# Fitting an antibody to a toxin-activating acyltransferase

How can a binder cover greasy side chains when charged ones lie among them? That is the problem at this site on a toxin-activating lysine-acyltransferase from Chitinibacteraceae, where a helical stretch mixes leucine and alanine with glutamate, lysine and arginine, beside strands and loops. The binder is an antibody Fv. All structures and outcomes here are model predictions, and none comes from an experiment.

Target: MLQIKFEPDSFEEGISRQVGFAAKIMSENKKYMQFQFAAIPQWIRMPVLHEQCKFFFDGGGDPVGFVTWAMVSEKTLATILRDKDYILHASEWNDGEIIWIMDLCVNRNHFKPVFQYLKTFDFGGRDIYSAKRKIDGSFIRMKKWR

Starting binder: VH: EVKLEESGGGLVQPGGSMKLSCAASGFGIKGLSIDWVRQSPEKGLEWVAEIQSKSENYAIHYAESVKGRFTVSRDDSKSSVYLQMNSLRAEDTGIYYCSGLLLGYWGQGTLVTVSA VL: QVVLTQSPGIMSASPGEKVTITCSASSSVKEVYWFQQKPGTSPKLWIYSTNKLVSGVPARFRGSGSGTSYSLTISRMEAEDAATYYCQQDTKTSKTFGGGTKLEIK

Co-folded model of the target and the binder:
Amino acid sequence: MLQIKFEPDSFEEGISRQVGFAAKIMSENKKYMQFQFAAIPQWIRMPVLHEQCKFFFDGGGDPVGFVTWAMVSEKTLATILRDKDYILHASEWNDGEIIWIMDLCVNRNHFKPVFQYLKTFDFGGRDIYSAKRKIDGSFIRMKKWR
Amino acid sequence: EVKLEESGGGLVQPGGSMKLSCAASGFGIKGLSIDWVRQSPEKGLEWVAEIQSKSENYAIHYAESVKGRFTVSRDDSKSSVYLQMNSLRAEDTGIYYCSGLLLGYWGQGTLVTVSA
Amino acid sequence: QVVLTQSPGIMSASPGEKVTITCSASSSVKEVYWFQQKPGTSPKLWIYSTNKLVSGVPARFRGSGSGTSYSLTISRMEAEDAATYYCQQDTKTSKTFGGGTKLEIK
């Protein structure tokens, strides 16, 4: 029997709201709008579940950017560095203490202030890395943030 | 830029001691395992020792050829690893690299010569 | 302790020639790694988990094998492939390198 009901906000609704923010931001970005829908469970839902994400809003309350990261072990980091197309297993999103920035998707008008915020954000004294990429998006090497 | 840099090599007599240092710059070693690997014309590359990260309880392993004579240690706050070498023998002669073998980072090596 | 024996110790190949380097283990191992080293430089991880190329390694390289028998193959030799290649195995408590294969261009 189909049930149609309205319920109070729940943990899963909070997760879905954040995923919705990410999807909206991605749909407004030329690179990210071309991602397959499978990117949502693989790249967005996992870090949202682990609270390994930040969302940025403009003065009107509209979502304009997000960043996601994994907290990885040395073995997981090695795999990421060796295979530029590697898709993290669910258990690898938080299997260590090394911060690997996964995605930074920001509206063009807000890129500078978001980037400046992230340079000063405290990740609890952990080492922070991301991919250094060519203009065409291809991987070059690991880059340390600070 | 990510860099590993070895130092402390030189000439030493058989039975002598020497301490090698490995300093990382451009990255921290806190979450990483670091290995010592040596190289000679006769044997090529030879793994010497490993010191693992905190998440692996700082486990230490040695090659049988150096066990009891060499001691590896680390200081994560200085992003450094050390190799204390005692009771040195002629067969210990070679270029000593520190390496993050899993991540593929290697230093340029420091030469150790054990000769009477 | 596992001993890795590489063959041949030295070889030469002309451009375009197929090259095969072997690595034989004294007992069964789960997988091997391959390192490339050029004169005056440190080794580089080239192939991991037996048959997976590190990103950026030319597609002409191939790793294969299982148990005690492993190989690195170059489908068409290029001058830049001249180097020494080492196989390596990794157990929980020890690591072993092969003796190396020096590959020269004719």
């Amino acid at each position: 029997m189909l049930q149609i009901k309205f319920e109070p906000d729940s943990f899963e609704e909070g997760i879905s709201r954040q995923v919705g923010f990410a999807a909206k931001i991605m749909s407004e970005n030329k690179k990210y709008m071309q991602f397959q829908f499978a990117a949502i469970p693989q790249w967005i839902r996992m870090p949202v579940l682990h609270e390994q994400c930040k969302f940025f809003f403009d003065g009107g309350g509209d979502p304009v950017g997000f960043v996601t990261w994994a907290m990885v072990s040395e073995k997981t980091l090695a795999t990421i560095l060796r295979d530029k197309d590697y898709i993290l297993h669910a258990s690898e999103w938080n299997d260590g203490e090394i911060i690997w920035i996964m995605d930074l998707c920001v509206n063009r008008n807000h890129f500078k202030p978001v980037f400046q915020y992230l340079k000063t954000f405290d990740f609890g004294g952990r080492d922070i890395y991301s991919a250094k990429r060519k203009i065409d998006g291809s991987f070059i090497r690991m880059k340390k943030w600070r | 830029e990510v860099k590993l840099e070895e130092s402390g090599g030189g000439l030493v007599q058989p039975g002598g001691s020497m301490k090698l240092s490995c300093a990382a710059s451009g990255f921290g070693i806190k979450g990483l395992s670091i290995d010592w690997v040596r190289q000679s014309p006769e044997k090529g590359l030879e793994w010497v020792a490993e010191i693992q990260s905190k998440s692996e309880n700082y486990a230490i392993h040695y090659a049988e050829s150096v066990k009891g004579r060499f001691t590896v240690s680390r200081d994560d706050s200085k992003s450094s690893v050390y190799l204390q070498m005692n009771s040195l023998r002629a067969e210990d002669t070679g270029i000593y690299y520190c390496s993050g073998l899993l991540l593929g980072y290697w230093g340029q090596g420091t030469l150790v010569t054990v000769s009477a | 302790q596992v001993v890795l024996t590489q063959s041949p110790g030295i070889m030469s190949a002309s451009p375009g020639e197929k090259v095969t380097i072997t690595c034989s283990a004294s007992s069964s191992v789960k997988e091997v790694y391959w390192f490339q080293q050029k004169p005056g430089t440190s080794p580089k991880l080239w192939i991991y988990s037996t048959n997976k190329l590190v990103s950026g390694v030319p597609a002409r390289f191939r790793g294969s094998g299982s148990g005690t028998s492993y190989s690195l193959t170059i489908s068409r030799m290029e001058a830049e492939d001249a180097a020494t290649y080492y196989c390596q195995q990794d157990t929980k408590t020890s690591k072993t390198f092969g003796g190396g294969t020096k590959l020269e261009i004719k």

H: and L: mark the binder's heavy and light chains, each numbered sequentially rather than by an antibody convention. Unprefixed residues belong to the target. Each variant is built on and compared with the baseline, the best design up to that point.

## CDR-H3 and the light-chain framework

What is the predicted effect of H:L102I + H:Y105T on binding? H:Leu102 rests on Glu74 and Ala78 and hydrogen-bonds to Arg82 through its backbone, while H:Tyr105 lies against Met142. The effect is negative, and no reliable pose emerges. Branching near the backbone or losing the aromatic ring could be responsible, but the pair cannot be separated.

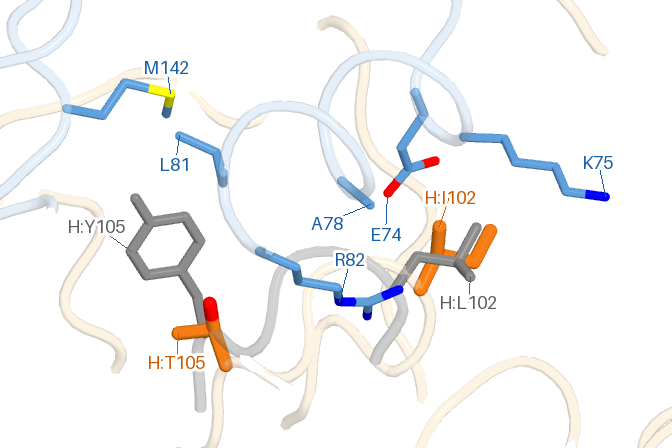
H:L102I + H:Y105T near Glu74, Ala78, Arg82 and Met142, with old side chains gray, new ones orange and target residues blue. Each close-up shows one of several predicted models, with close polar atoms joined by dashes; some don't hold up in repeat predictions, and the text doesn't count them.

Does L:Y48N, at a framework tyrosine lying against Arg82, give the target a stronger partner? No, a far weaker one is predicted, with no dependable placement. A polar amide is probably a poor substitute for a ring's nonpolar surface along the arginine.

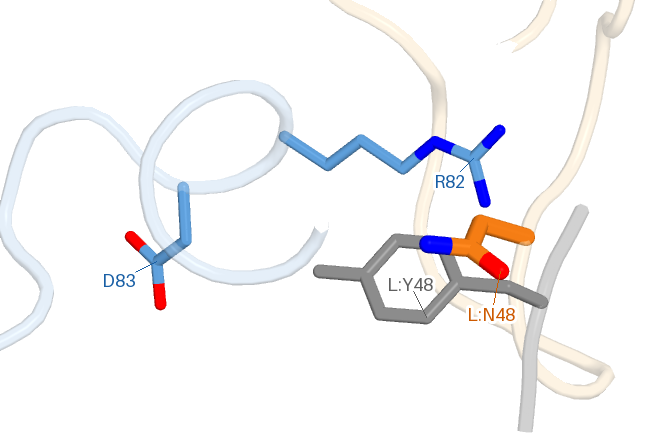
L:Y48N beside Arg82 and Asp83.

## CDR-H1 and the helical face

H:Gly31 only grazes Glu74 and Ile98. How does the binder compare with the baseline after H:G31N? It is predicted to bind comparably. The asparagine settles against Ile98, but H:Leu103 leaves Leu81 and L:Ser55 stops packing on Lys84, so gain and losses may cancel.

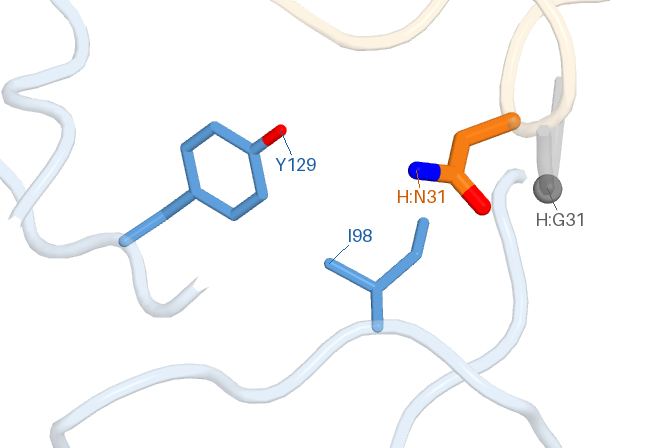
H:G31N with Ile98 and Tyr129.

Would H:S33T make a better binder, given that H:Ser33 hydrogen-bonds to Glu74 through both backbone and side chain? Yes, a better one is predicted, and it becomes the baseline. Threonine keeps those bonds, and H:Lys30 now bonds to the backbone of Gly125. The added methyl group may steady the loop while preserving the hydroxyl.

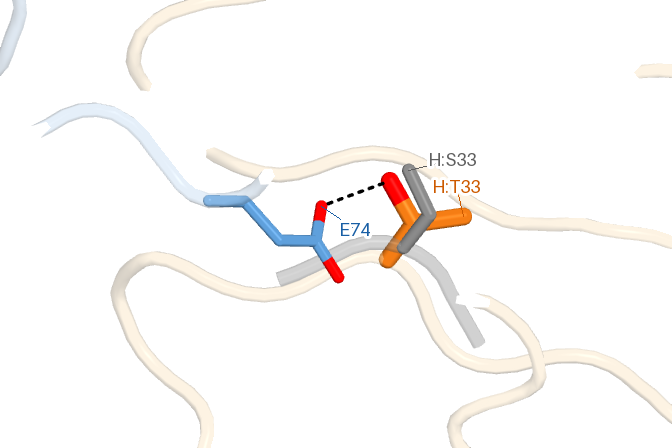
H:S33T next to Glu74.

Is L:Y48P, which removes the tyrosine from Arg82, beneficial, detrimental or neutral? Neutral, in the prediction. Proline still leans on Arg82, although the H:Thr33 side-chain bond to Glu74 is lost, as are the contacts of H:Tyr105 with Met142 and L:Leu45 with Arg82. Nonpolar surface apparently serves here without aromaticity, though why the other losses cost so little is unclear.

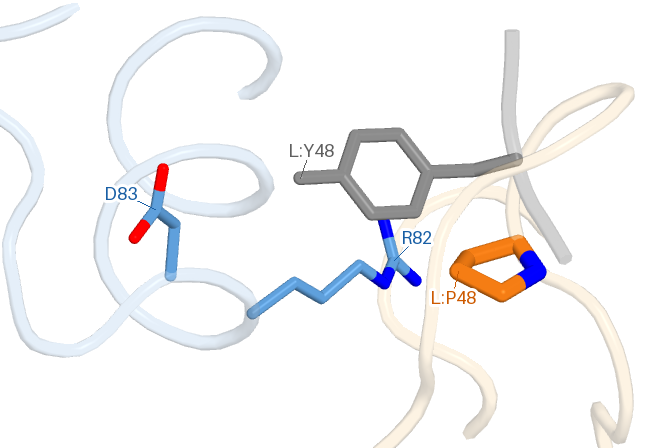
L:Y48P beside Arg82 and Asp83.

Does H:L102E, at the leucine resting on Glu74 and Ala78, compromise binding? Yes, severely in the model, which finds no convincing pose. The likely trouble is a carboxylate placed beside the acidic Glu74 and over a nonpolar alanine.

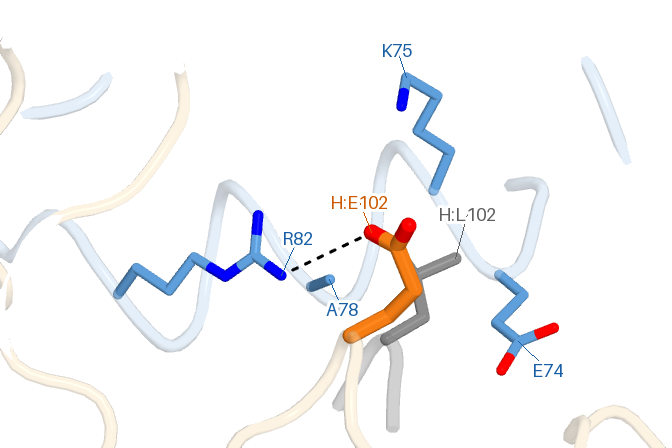
H:L102E among Glu74, Lys75, Ala78 and Arg82.

## Around Tyr129 and Arg82

H:Phe27 packs against Tyr129 on a target strand. What does H:F27Y do to predicted binding? The effect is strongly negative, and the complex has no trustworthy arrangement. Only a hydroxyl is added, which suggests that this spot lacks either room or a partner for a polar tip.

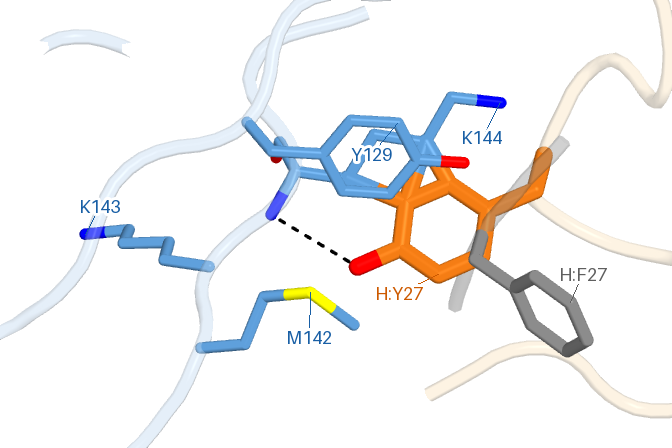
H:F27Y with Tyr129, Met142, Lys143 and Lys144.

Does the target gain a stronger partner from L:Y48R, again at the ring that meets Arg82? No, the predicted partner is much weaker and cannot be placed with confidence. Repulsion between the arginines is a plausible cause.

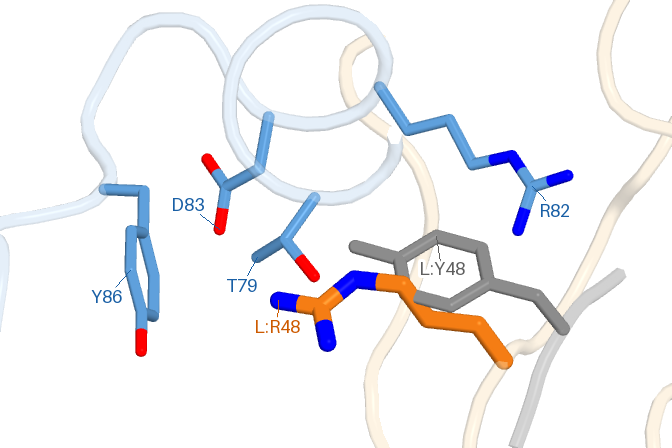
L:Y48R near Thr79, Arg82, Asp83 and Tyr86.

How does binding compare after H:G28R, where the glycine backbone hydrogen-bonds to Tyr129? It is predicted to be worse than the baseline. The arginine packs on Asp127 and forms a salt bridge with it, and H:Tyr105 bonds to the Met142 backbone. However, the bond to Tyr129 disappears, along with that from H:Lys30 to Gly125. An exposed salt bridge seemingly cannot repay the disturbance to this loop.

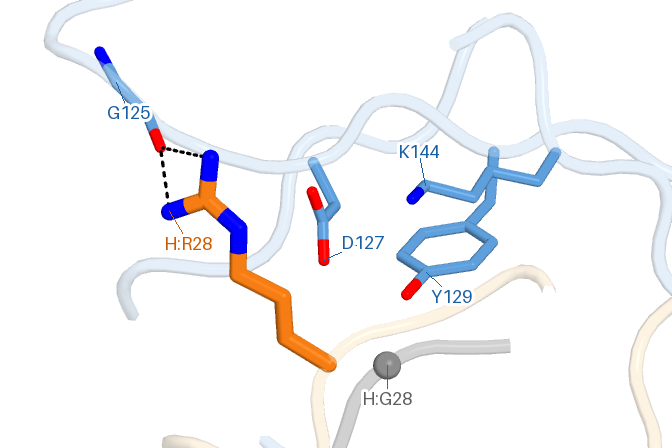
H:G28R with Gly125, Asp127, Tyr129 and Lys144.

H:Gly26 just brushes Lys144, and L:Leu53 just brushes Arg82. Would H:G26H + L:L53M yield a better binder? No, an equivalent one is expected. Both new side chains stay as marginal as the old, probably leaving them little influence.

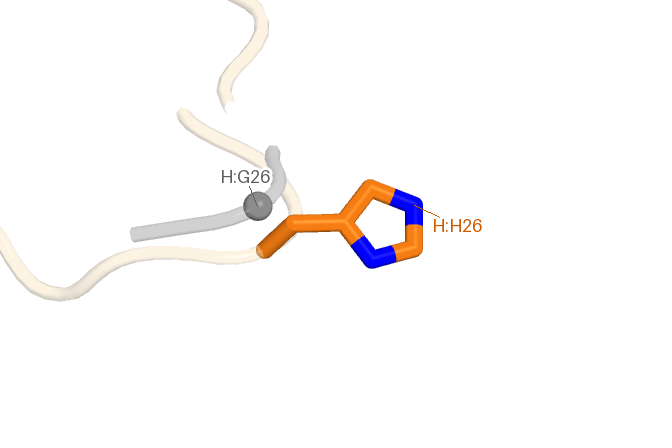
H:G26H, with no target residue close enough to be drawn.

## The heavy-chain loops across helix and strands

Is H:G104F, at a CDR-H3 glycine with no steady target contact, beneficial, detrimental or neutral? It is predicted to be highly beneficial and becomes the baseline. The new ring lies on Leu81 and Arg82. The loop's contacts also shift: H:Leu101 now covers Leu77, Ala78 and Leu81, while H:Leu103 releases Leu77 and Ala78. The gain likely comes from burying more nonpolar helix surface, both directly and through this rearrangement.

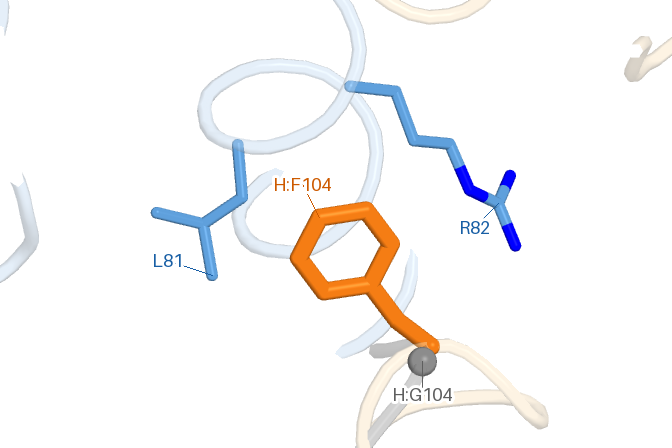
H:G104F with Leu81 and Arg82.

Does H:F27I + H:L32I compromise binding, when H:Phe27 sits against Tyr129 and H:Leu32 against Glu74? No, it is a predicted improvement, and both replacements enter the baseline. H:Ile27 keeps Tyr129 and adds Met142, while H:Ile32 stays on Glu74. A compact, branched hydrocarbon may suit the strand surface, but neither replacement can be credited alone.

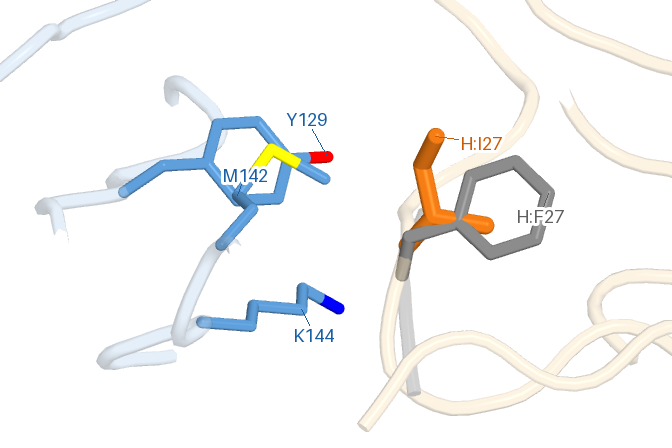
H:F27I with Tyr129, Met142 and Lys144.

H:Leu103 now makes no lasting contact with the target. What is the effect of H:L103F? The predicted effect is neutral. Phenylalanine also stays out of contact, which presumably makes its extra bulk irrelevant. Elsewhere, H:Leu102 regains Ala78 and L:Lys30 is no longer close to the like charge of Lys75, without a net benefit.

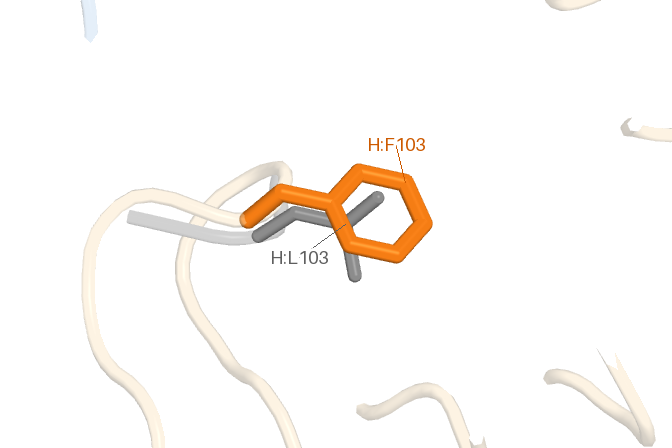
H:L103F, with no target residue near enough to show.

Does H:L101R + H:L102R give the target a stronger partner? H:Leu101 spans Glu74, Leu77, Ala78 and Leu81, and H:Leu102 lies on Glu74 and Lys75, its backbone bonded to Arg82. No, the computed partner is far weaker, with no credible pose. Although Glu74 offers an opposite charge, the arginines would probably crowd a greasy patch flanked by Lys75 and Arg82. Their separate effects are unknown.

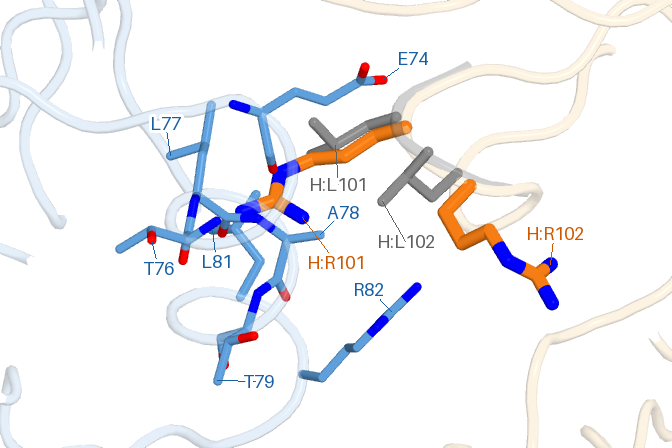
H:L101R + H:L102R laid onto the baseline's pose, near Glu74, Leu77, Ala78, Leu81 and Arg82.

H:Ile27 touches Tyr129 and Met142, and H:Tyr105 touches Leu81 and Met142. How does the binder fare with H:I27K + H:Y105W? It is predicted to bind far worse. H:Lys27 loses its packing and sits near the like-charged Lys144, while H:Trp105 keeps only Met142. H:Val2 picks up Met142 and Lys144, but H:Leu101 trades most of its helix packing for a backbone bond to Glu74. Repulsion, added bulk or both may displace the binder.

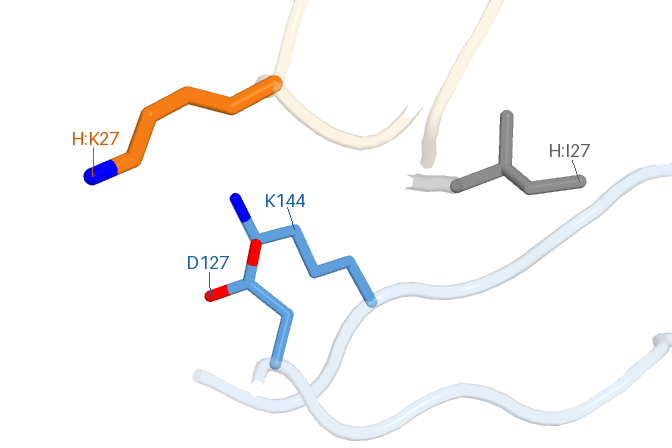
H:I27K with Asp127 and Lys144, the old binder laid onto the new pose.

## The helix and the adjoining light chain

Would H:L101V + L:Y33S produce a better binder? H:Leu101 stretches from Glu74 to Leu81, whereas L:Tyr33 only skims Arg82. No, the prediction is an equivalent binder. Valine retains Leu77 and Ala78, H:Leu102 joins it on Ala78, and the serine makes no steady contact. Keeping the middle of the patch covered may be enough.

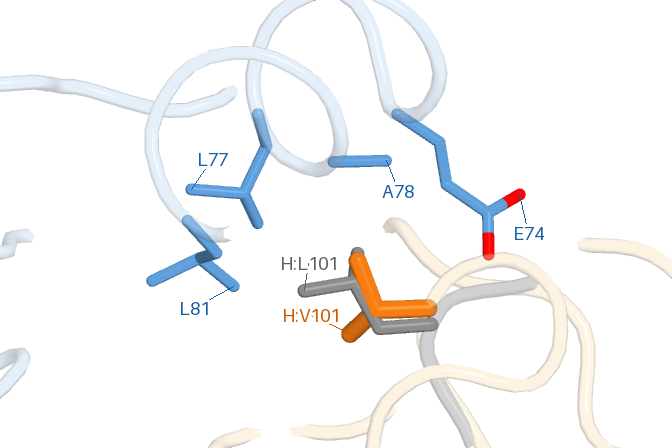
H:L101V with Glu74, Leu77, Ala78 and Leu81.

Is L:Y48W + L:L53D beneficial, detrimental or neutral, with L:Tyr48 lying against Arg82 and L:Leu53 at its fringe? The pair is modelled as neutral. Tryptophan keeps Arg82 and reaches Thr79, while aspartate hardly meets Arg82 and forms no salt bridge. The larger ring appears to do much the same job as tyrosine.

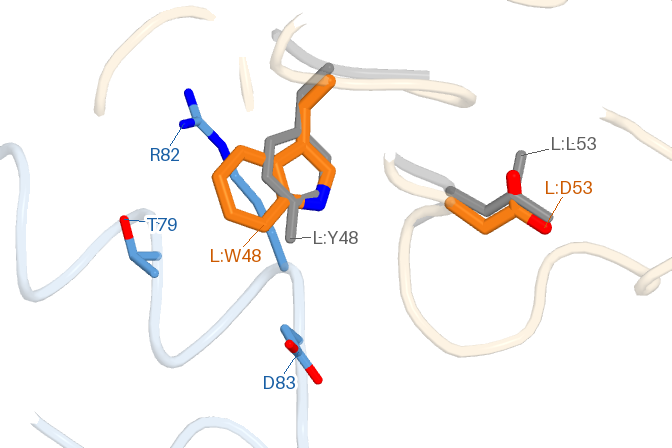
L:Y48W + L:L53D near Thr79, Arg82 and Asp83.

## What the target wants

The best design overall carries H:F27I + H:L32I + H:S33T + H:G104F. It is predicted to bind far better than the starting antibody, with a confidently modelled interface.

Final binder: VH: EVKLEESGGGLVQPGGSMKLSCAASGIGIKGITIDWVRQSPEKGLEWVAEIQSKSENYAIHYAESVKGRFTVSRDDSKSSVYLQMNSLRAEDTGIYYCSGLLLFYWGQGTLVTVSA VL: QVVLTQSPGIMSASPGEKVTITCSASSSVKEVYWFQQKPGTSPKLWIYSTNKLVSGVPARFRGSGSGTSYSLTISRMEAEDAATYYCQQDTKTSKTFGGGTKLEIK

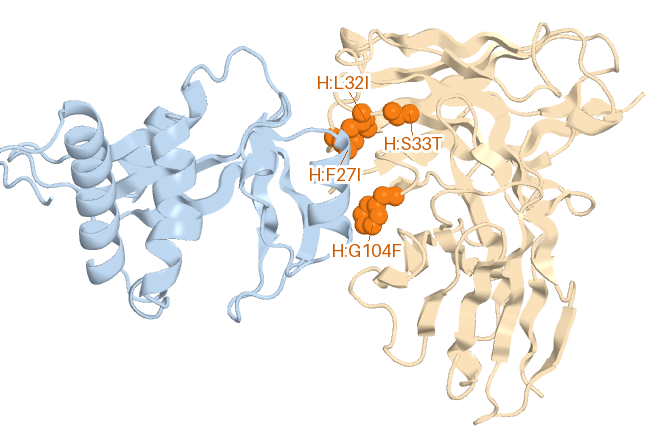
The whole final complex, with the target pale blue, the binder pale orange and side chains that differ from the start as orange spheres.

The predictions favor nonpolar cover for the helical face from Glu74 to Arg82. That means aliphatic side chains at H:101 and H:102, and above all phenylalanine at H:104 against Leu81 and Arg82. H:Tyr105 bridges Leu81 and Met142, and both variants that change it fare worse, though each includes another replacement.

In CDR-H1, they favor a hydrocarbon side chain at H:27 against Tyr129 and Met142, glycine at H:28 with its backbone bond to Tyr129, and isoleucine at H:32 beside a threonine at H:33 that hydrogen-bonds to Glu74. On the light chain, Arg82 accepts a ring at L:48, whether tyrosine, proline or tryptophan, while L:Leu45 packs against it and L:Ser55 bonds to its backbone and that of Lys84.

The same predictions argue against charge at H:101 and H:102, a polar tip at H:27, asparagine or arginine at L:48, and a salt bridge bought at the cost of CDR-H1's hydrogen bonds. The replacements tried at H:26, H:31, H:103, L:33 and L:53 make little predicted difference. Despite the charges around this site, it appears to reward nonpolar packing held in place by hydrogen bonds.